The site on this nuclear transport factor 2 family protein from Microbacteriaceae is chemically mixed. Small nonpolar side chains lie among acidic ones on its helices, while the neighboring strands and loops expose backbone groups. A binder has to cover the nonpolar patches without stranding the polar groups between them. All structures and binding outcomes described here are computed, not measured.

Target sequence: MSNETDAAEIWANQQDMYVGFETSNRARTDQYIHADCTIWDSGNWSMVIGLDGLNAIRAARPADDDQPKVLSLTAHDPVTDVWGDIAVLRHYATVVFEGDTPDELLRNTGVWQREPEGWRLIHNQEQRSWE

Starting design, an 82-residue minibinder: MPRSSRSREERLEEAAEEIERLFERLEEQLENRARQFRKQYSEAVKLGNDKLAEKAYQFFEDKVSNLIENYAERVEKVLERV

This is the structural model for those sequences.
Amino acid sequence: MSNETDAAEIWANQQDMYVGFETSNRARTDQYIHADCTIWDSGNWSMVIGLDGLNAIRAARPADDDQPKVLSLTAHDPVTDVWGDIAVLRHYATVVFEGDTPDELLRNTGVWQREPEGWRLIHNQEQRSWE
Amino acid sequence: MPRSSRSREERLEEAAEEIERLFERLEEQLENRARQFRKQYSEAVKLGNDKLAEKAYQFFEDKVSNLIENYAERVEKVLERV
């Protein structure tokens, strides 16, 4: 596989994860996450350890969330480097909310690993523009 | 002062203004999706990769469907306040 093909696959995977996020479809999102993936989530100092750690955070979330509804999430301007079975994807995301909440701009760095089933995320760091 | 002191005509005008802003934002988001689709699809064609092309198309359909659904729900909420 060429590095261009690998980069395009990783970008498509990342975008499909965001569709999963927008529709609250965890199976769609999680298919691309390595079981041992580590995550530095925006607004959370502590590192999330693995899918088990991610699921623990999800289970602890309050059922009632007063957060404004997301109207759209757009991931854009990818920069990807591929070195054999490891890749780094950097990109921006813009989140549009309902009401008067301003758009949110995010920076995202993901480390991806080639698996027999396809590329999977093994580390991710997300930063809000105002952090 | 009670909130209901605004006339129905004033509430209709405020709703119309909000709906116009929603429509402008929706148009911008749809244009962004079309640009993304063109980039992803043209790259998949350049690579001769039919699976990537199909994924680009499915992504486009899913994102447009989500945008329209989300904005329609918001318009309904705005109209409920009138």
């Amino acid at each position: 596989m060429s590095n261009e093909t690998d980069a395009a696959e990783i970008w498509a995977n990342q975008q499909d994860m965001y569709v999963g996020f927008e529709t609250s479809n965890r199976a769609r999102t999680d298919q691309y996450i390595h079981a041992d993936c580590t995550i530095w989530d925006s607004g959370n100092w502590s590192m999330v350890i693995g899918l088990d750690g991610l699921n623990a955070i999800r289970a602890a979330r309050p059922a009632d969330d007063d957060q404004p509804k997301v109207l759209s999430l757009t991931a854009h301007d990818p920069v990807t480097d591929v070195w054999g079975d490891i890749a780094v994807l950097r990109h921006y995301a813009t989140v549009v909310f309902e009401g008067d909440t301003p758009d949110e701009l995010l920076r995202n760095t993901g480390v991806w690993q080639r698996e027999p089933e396809g590329w999977r995320l093994i580390h991710n760091q997300e930063q809000r523009s105002w952090e | 002062m009670p909130r209901s002191s605004r006339s129905r005509e004033e509430r209709l005008e405020e709703a119309a203004e909000e709906i116009e802003r929603l429509f402008e934002r929706l148009e911008e988001q749809l244009e962004n999706r079309a640009r993304q689709f063109r980039k992803q699809y043209s790259e998949a064609v350049k690579l001769g990769n039919d699976k990537l092309a199909e994924k680009a198309y499915q992504f486009f359909e899913d994102k447009v469907s989500n945008l329209i659904e989300n904005y329609a729900e918001r318009v309904e909420k705005v109209l409920e306040r009138v």

The binder meets the site with two helices. Each variant is made from, and compared with, the best design so far, called the baseline.

## Variant 1: Arg74→Lys

Once Arg74→Lys is made, the binder is predicted to grip the target more loosely than the baseline does. Arg74, on helix 2, only grazes the target's loop residues Glu98 and Gly99, and the variant has no reliable pose. Lysine keeps the charge, so the loss may reflect the reach or flat shape of arginine's guanidinium group.

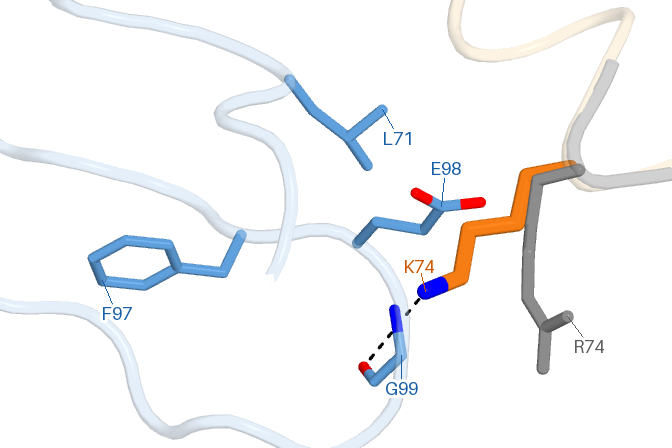
Arg74→Lys beside Leu71, Glu98 and Gly99, with the old side chain in gray, the new one in orange and target residues in blue. The close-ups each come from a single predicted structure, whose polar contacts are dashed; the description keeps to bonds found in a majority of the models.

## Variant 2: Leu47→Arg

Within the binder, Leu47→Arg sharply decreases predicted affinity. Leu47, on helix 1, rests against the target's Glu4, and the variant cannot be placed with confidence. Although arginine could pair with glutamate, nonpolar contact with the stem of that side chain seems more valuable.

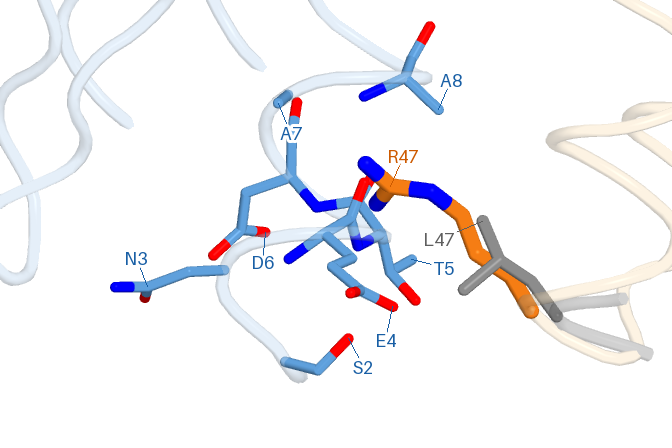
Leu47→Arg near target Glu4, Thr5 and Ala8, with the variant overlaid on the baseline pose.

## Variant 3: Asn70→His

With Asn70→His, predicted binding falls steeply. Asn70, on helix 2, lies against the target's Leu71 and hydrogen-bonds to its backbone. The variant's pose is uncertain, but a bulkier ring probably cannot reproduce the amide's bonding geometry.

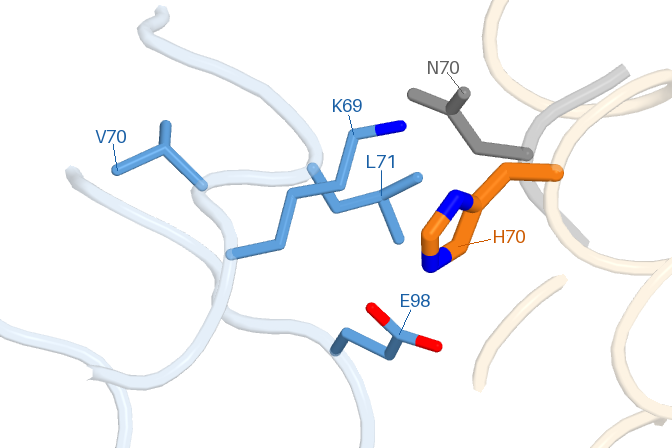
Asn70→His beside target Lys69, Val70 and Leu71.

## Variant 4: Arg25→Glu

The Arg25→Glu variant is predicted to engage the target far less strongly than the baseline. Arg25, on helix 1, contacts the target's Val96 and forms a salt bridge with Asp103. No dependable pose emerges for the variant, whose new carboxylate may be repelled by that aspartate.

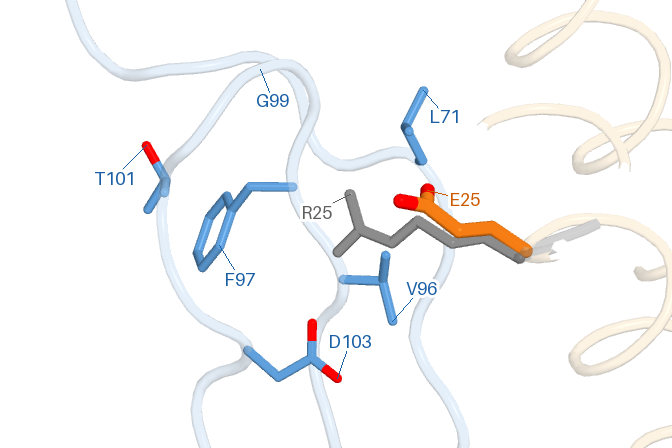
Arg25→Glu near target Val96 and Asp103, with the variant overlaid on the baseline pose.

## Variant 5: Asn66→Asp

After Asn66→Asp, the binder is expected to hold the target much more loosely. Asn66, on helix 2, makes only glancing contact with the target's Val19, Glu22 and Thr23. The variant's placement is unresolved. Since size hardly changes, the likely cost is a negative charge next to Glu22.

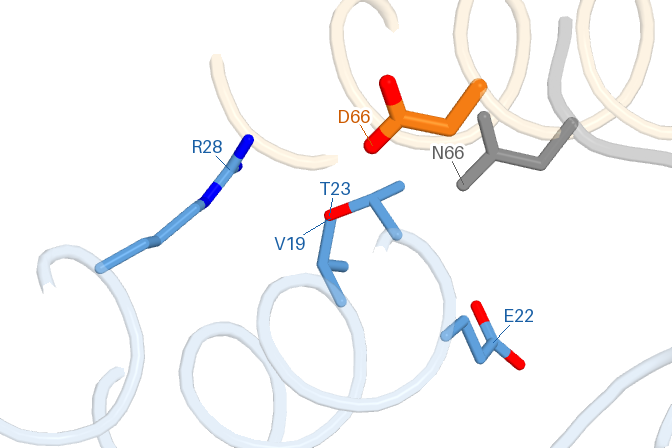
Asn66→Asp beside target Val19, Glu22, Thr23 and Arg28.

## Variant 6: Gln36→Met

Gln36→Met greatly decreases the binder's computed affinity. Gln36, on helix 1, hydrogen-bonds to the backbone of Ala75 in a target strand. Methionine has similar length but no amide, and losing that bond may be why the variant lacks a convincing pose.

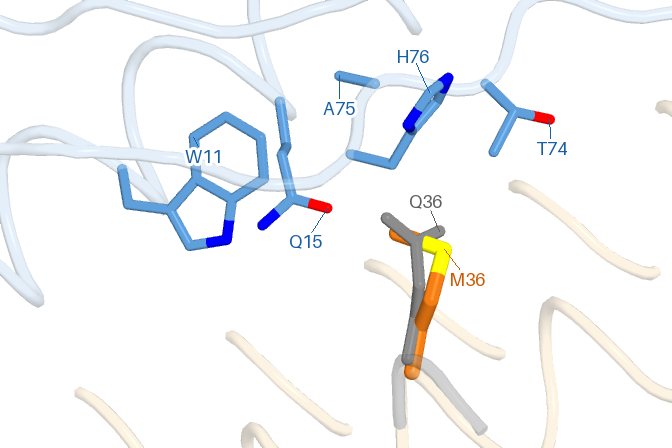
Gln36→Met near target Trp11, Gln15 and Ala75.

## Variant 7: Tyr71→Leu

For Tyr71→Leu, predicted binding drops markedly. The binder's Tyr71, on helix 2, packs against the target's Leu71, and the variant has no well-defined pose. Nonpolar character alone appears insufficient to replace tyrosine here.

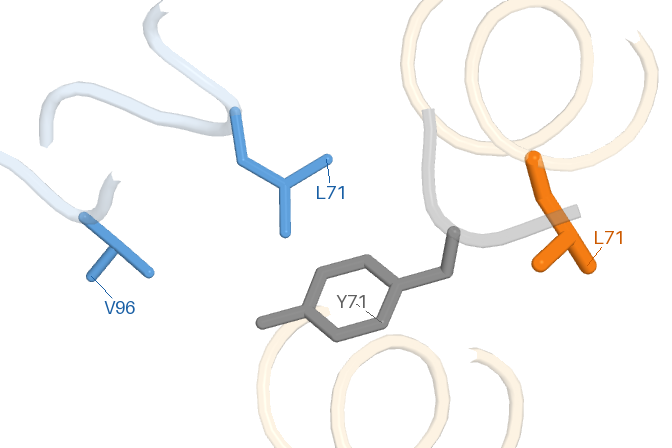
Binder Tyr71→Leu beside target Leu71 and Val96.

## Variant 8: Gln36→Glu

The Gln36→Glu variant is modelled as engaging the target less strongly than the baseline, and its pose is uncertain. Glutamate keeps the shape of the glutamine that bonds to the backbone of target Ala75, but cannot donate a hydrogen bond. Methionine shares that limitation, which suggests the position needs a donor.

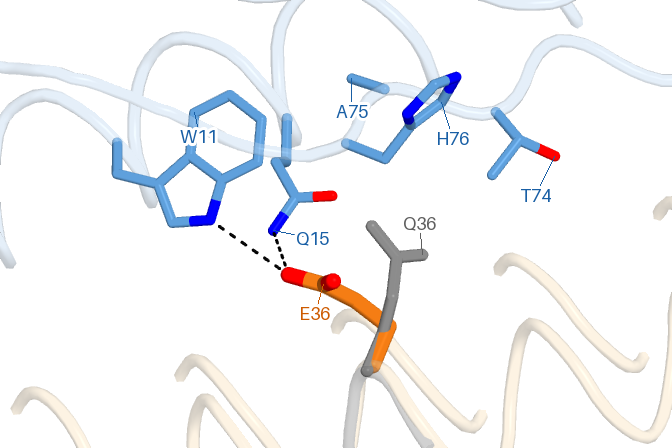
Gln36→Glu near target Gln15, Thr74 and Ala75.

## Variant 9: Asn66→Val

Once Asn66→Val is made, the binder is predicted to grip the target much more tightly. Where asparagine merely brushes the surface, valine packs against the target's Glu22. A small nonpolar group plausibly covers the glutamate's methylenes without the repulsion aspartate would bring. The gain comes even though binder Arg33 loses its hydrogen bond to the backbone of target Leu73 and binder Asp62 moves close to the like-charged target Asp16. Val66 enters the baseline.

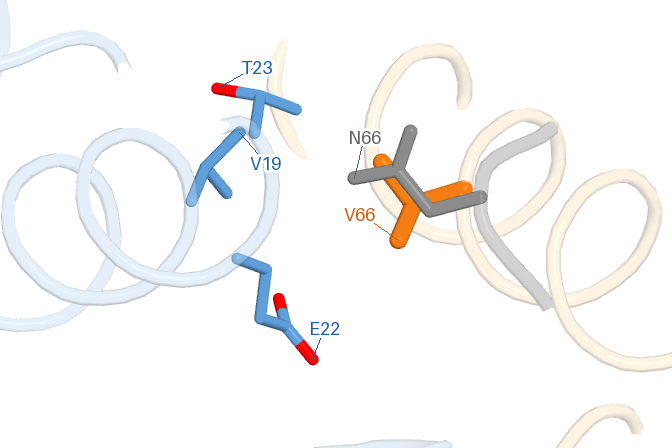
Asn66→Val beside target Val19, Glu22 and Thr23.

## Variant 10: Tyr71→Phe

Within the binder, Tyr71→Phe strongly decreases predicted affinity and leaves no trustworthy pose. Phenylalanine retains the ring that meets the target's Leu71 and, like leucine, lacks the hydroxyl. That group may therefore matter, although the modelled contacts do not show why.

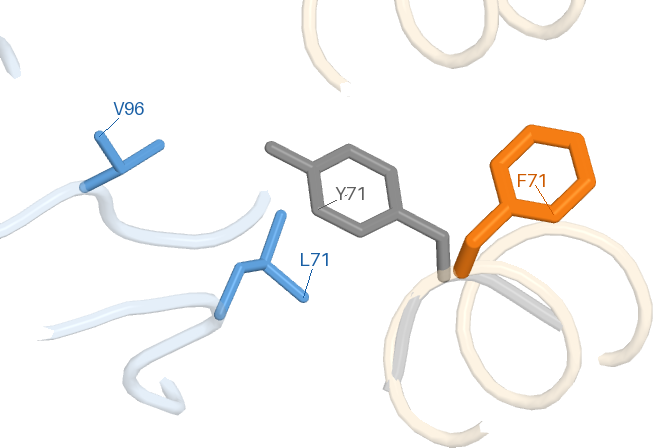
Binder Tyr71→Phe near target Leu71 and Val96, with the variant overlaid on the baseline pose.

## Variant 11: Asn70→Lys

With Asn70→Lys, computed binding goes down sharply. The variant offers no reliable replacement for asparagine's packing and backbone hydrogen bond at target Leu71, as its pose is undetermined. Taken with the histidine result, this suggests that a short amide fits where larger polar groups do not.

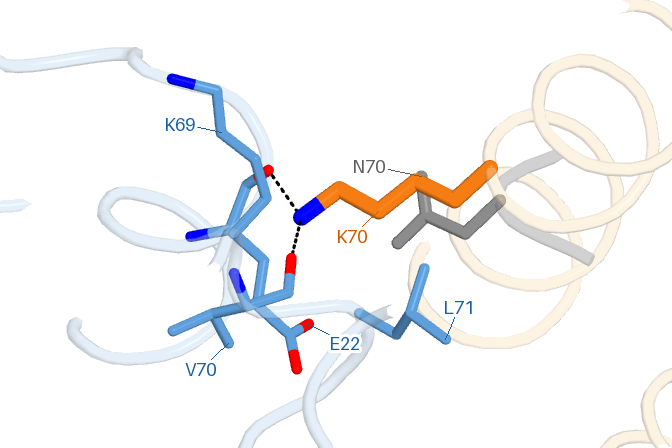
Asn70→Lys near target Glu22, Lys69 and Leu71.

## Variant 12: Lys63→Gln

The Lys63→Gln variant is predicted to engage the target less strongly than the baseline. Lys63, on helix 2, lies against the target's Val19, forms a salt bridge with Glu22 and hydrogen-bonds to the Leu73 backbone. Glutamine, shorter and neutral, only skims Val19 and Glu22. Binder Arg33 takes up the bonds to Glu22 and Leu73, and binder Asp62 shifts from Asp16 toward Val19, but these adjustments apparently do not compensate.

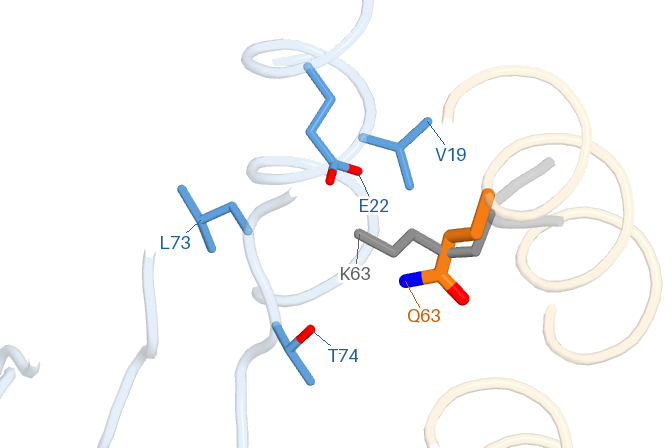
Lys63→Gln beside target Val19, Glu22 and Leu73.

## Variant 13: Leu52→Ile

After Leu52→Ile, the binder's modelled grip is far looser. Both isomers pack against the target's Ala8 and Glu9 from helix 2, and binder Lys63 even adds packing against Glu22. The contacts do not explain the loss.

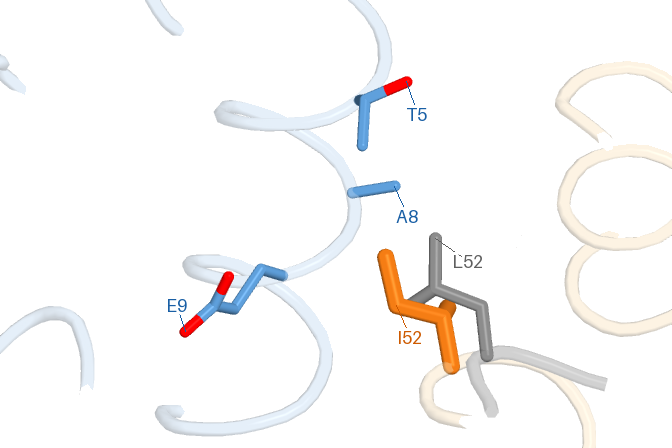
Leu52→Ile beside target Thr5, Ala8 and Glu9.

## Variant 14: Arg74→Tyr

Arg74→Tyr greatly increases the binder's predicted affinity. In the current baseline, Arg74 forms a salt bridge with the target's Glu98. Tyrosine instead packs against Leu71 and Glu98 and hydrogen-bonds to the Gly99 backbone. A flat group with a polar tip seems to suit this loop better than charge alone, consistent with the lysine result.

Elsewhere, binder Gln40, Lys63 and Val66 gain packing against target Trp11, Glu22 and Thr23, respectively, and binder Asp62 no longer crowds Asp16. Tyr74 joins Val66 in the baseline.

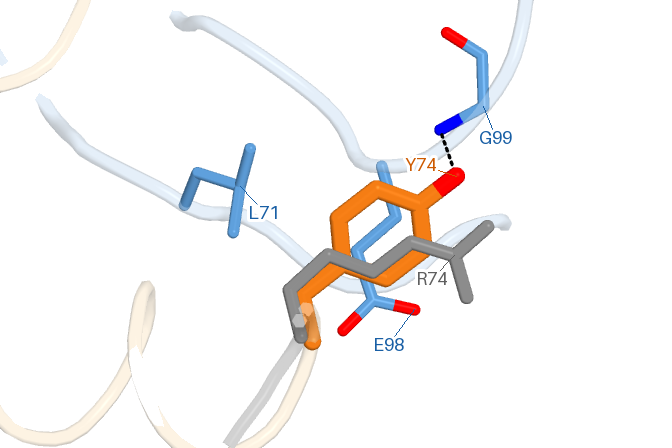
Arg74→Tyr beside target Leu71, Glu98 and Gly99.

## Variant 15: Lys63→Phe

For Lys63→Phe, predicted binding falls substantially. The ring contacts the target's Gln15, Val19 and Glu22 but forfeits lysine's salt bridge and backbone hydrogen bond. Binder Arg33 again pairs with Glu22, Phe59 adds contact with target Asp16, and Gln29 loses its bond to target Ser72. Both replacements for Lys63 remove its charge, which is probably what this position supplies.

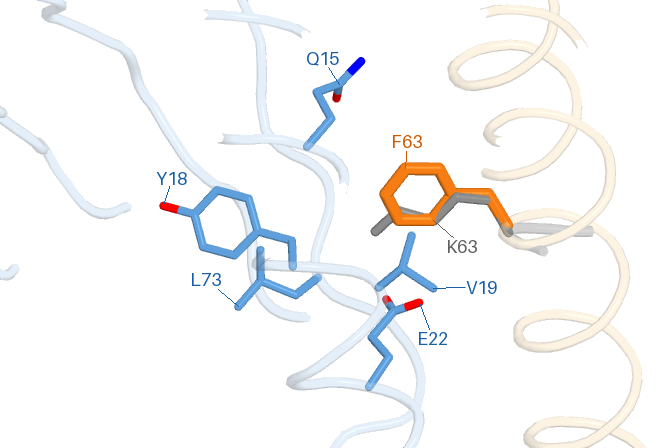
Lys63→Phe among target Gln15, Tyr18, Val19 and Glu22.

## Variant 16: Arg25→Tyr

The Arg25→Tyr variant is expected to engage the target about as strongly as the baseline. Tyrosine gives up arginine's contacts with target Val96 and Asp103 and makes no persistent ones of its own. Binder Gln29 loses its bonds to target Ser72 and Thr74, while Gln36 switches from the Ala75 backbone to Gln15. The salt bridge thus appears dispensable, which supports repulsion as the problem with glutamate. The baseline keeps Arg25.

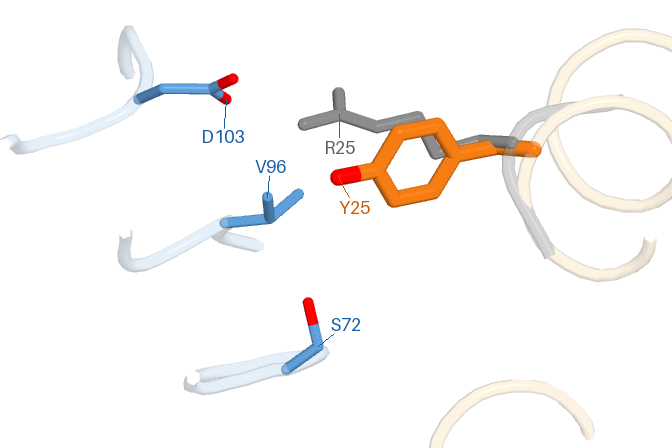
Arg25→Tyr near target Ser72, Val96 and Asp103.

## Variant 17: Phe59→Ile

Once Phe59→Ile is made, the binder is predicted to grip the target more tightly. Phe59, on helix 2, contacts the target's Gln15 and Val19, whereas isoleucine contacts Ala12, Gln15 and Asp16. The compact, branched side chain may sit more snugly on this helix. Binder Gln29 loses its bond to target Thr74, and Leu52 and Lys63 lose packing against Glu9 and Glu22, respectively. Ile59 is carried forward.

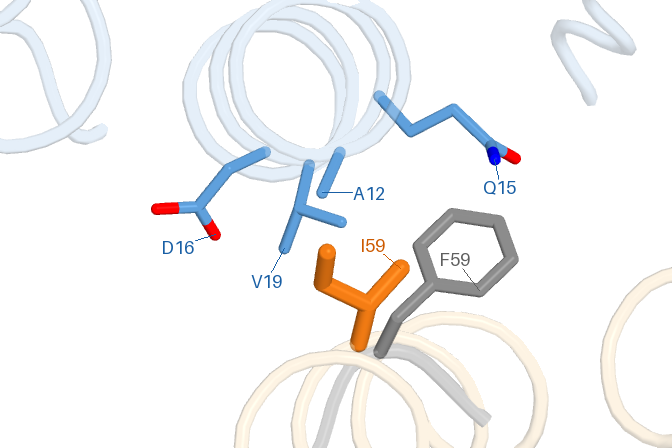
Phe59→Ile beside target Ala12, Gln15, Asp16 and Val19.

## Variant 18: Ile59→Lys

Within the binder, Ile59→Lys sharply decreases computed affinity. Lysine retains only the contact with target Gln15 and forms no salt bridge with nearby Asp16. Binder Gln40 loses its contacts with target Trp11 and Gln15, although Lys63 regains its bond to the Leu73 backbone. This patch seems to favor nonpolar cover over a flexible cation.

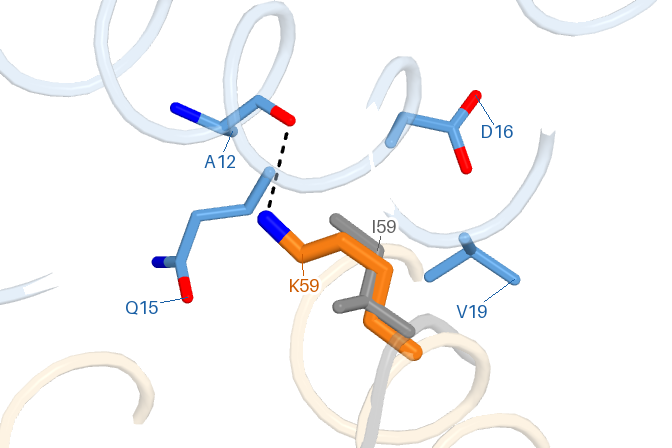
Ile59→Lys beside target Ala12, Gln15, Asp16 and Val19.

## What the predictions favor

The best design combines Phe59→Ile, Asn66→Val and Arg74→Tyr. It is predicted to bind far better than the starting design, and its interface is modelled with confidence.

Final design: MPRSSRSREERLEEAAEEIERLFERLEEQLENRARQFRKQYSEAVKLGNDKLAEKAYQIFEDKVSVLIENYAEYVEKVLERV

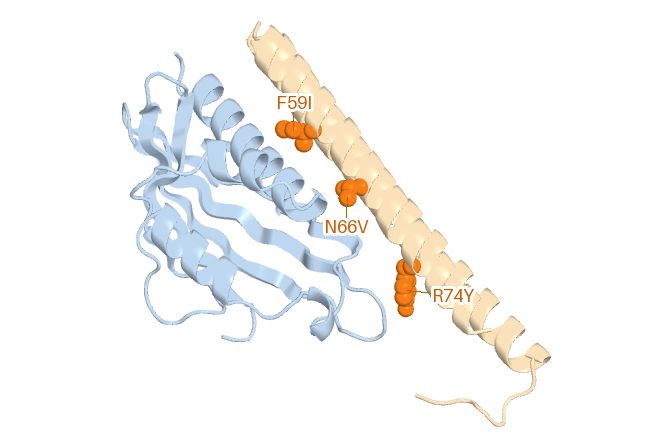
The final complex, with the target in pale blue, the binder in pale orange and the side chains that differ from the start as orange spheres.

Along the target's helices, the predictions favor aliphatic binder residues: Leu47 against Glu4, Leu52 against Ala8, Ile59 across Ala12, Gln15 and Asp16, and Val66 against Glu22 and Thr23. Binder Lys63 supplies the preferred charge partner for Glu22. Around the target's Leu71 and the Glu98–Gly99 loop, tyrosines are favored at binder positions 71 and 74. The exposed backbone calls for amides, with binder Gln36 bonding to Ala75 and Asn70 to Leu71. Binder position 25 accepts either arginine or tyrosine.

The predictions argue against acidic residues at binder positions 25, 36 and 66, and against cations in place of the nonpolar residues at 47 and 59, even with target carboxylates nearby. They also disfavor removing the charge at 63 or enlarging the side chain at 70. Conservative substitutions need care too, since Leu52→Ile and Tyr71→Phe each carry a large predicted cost.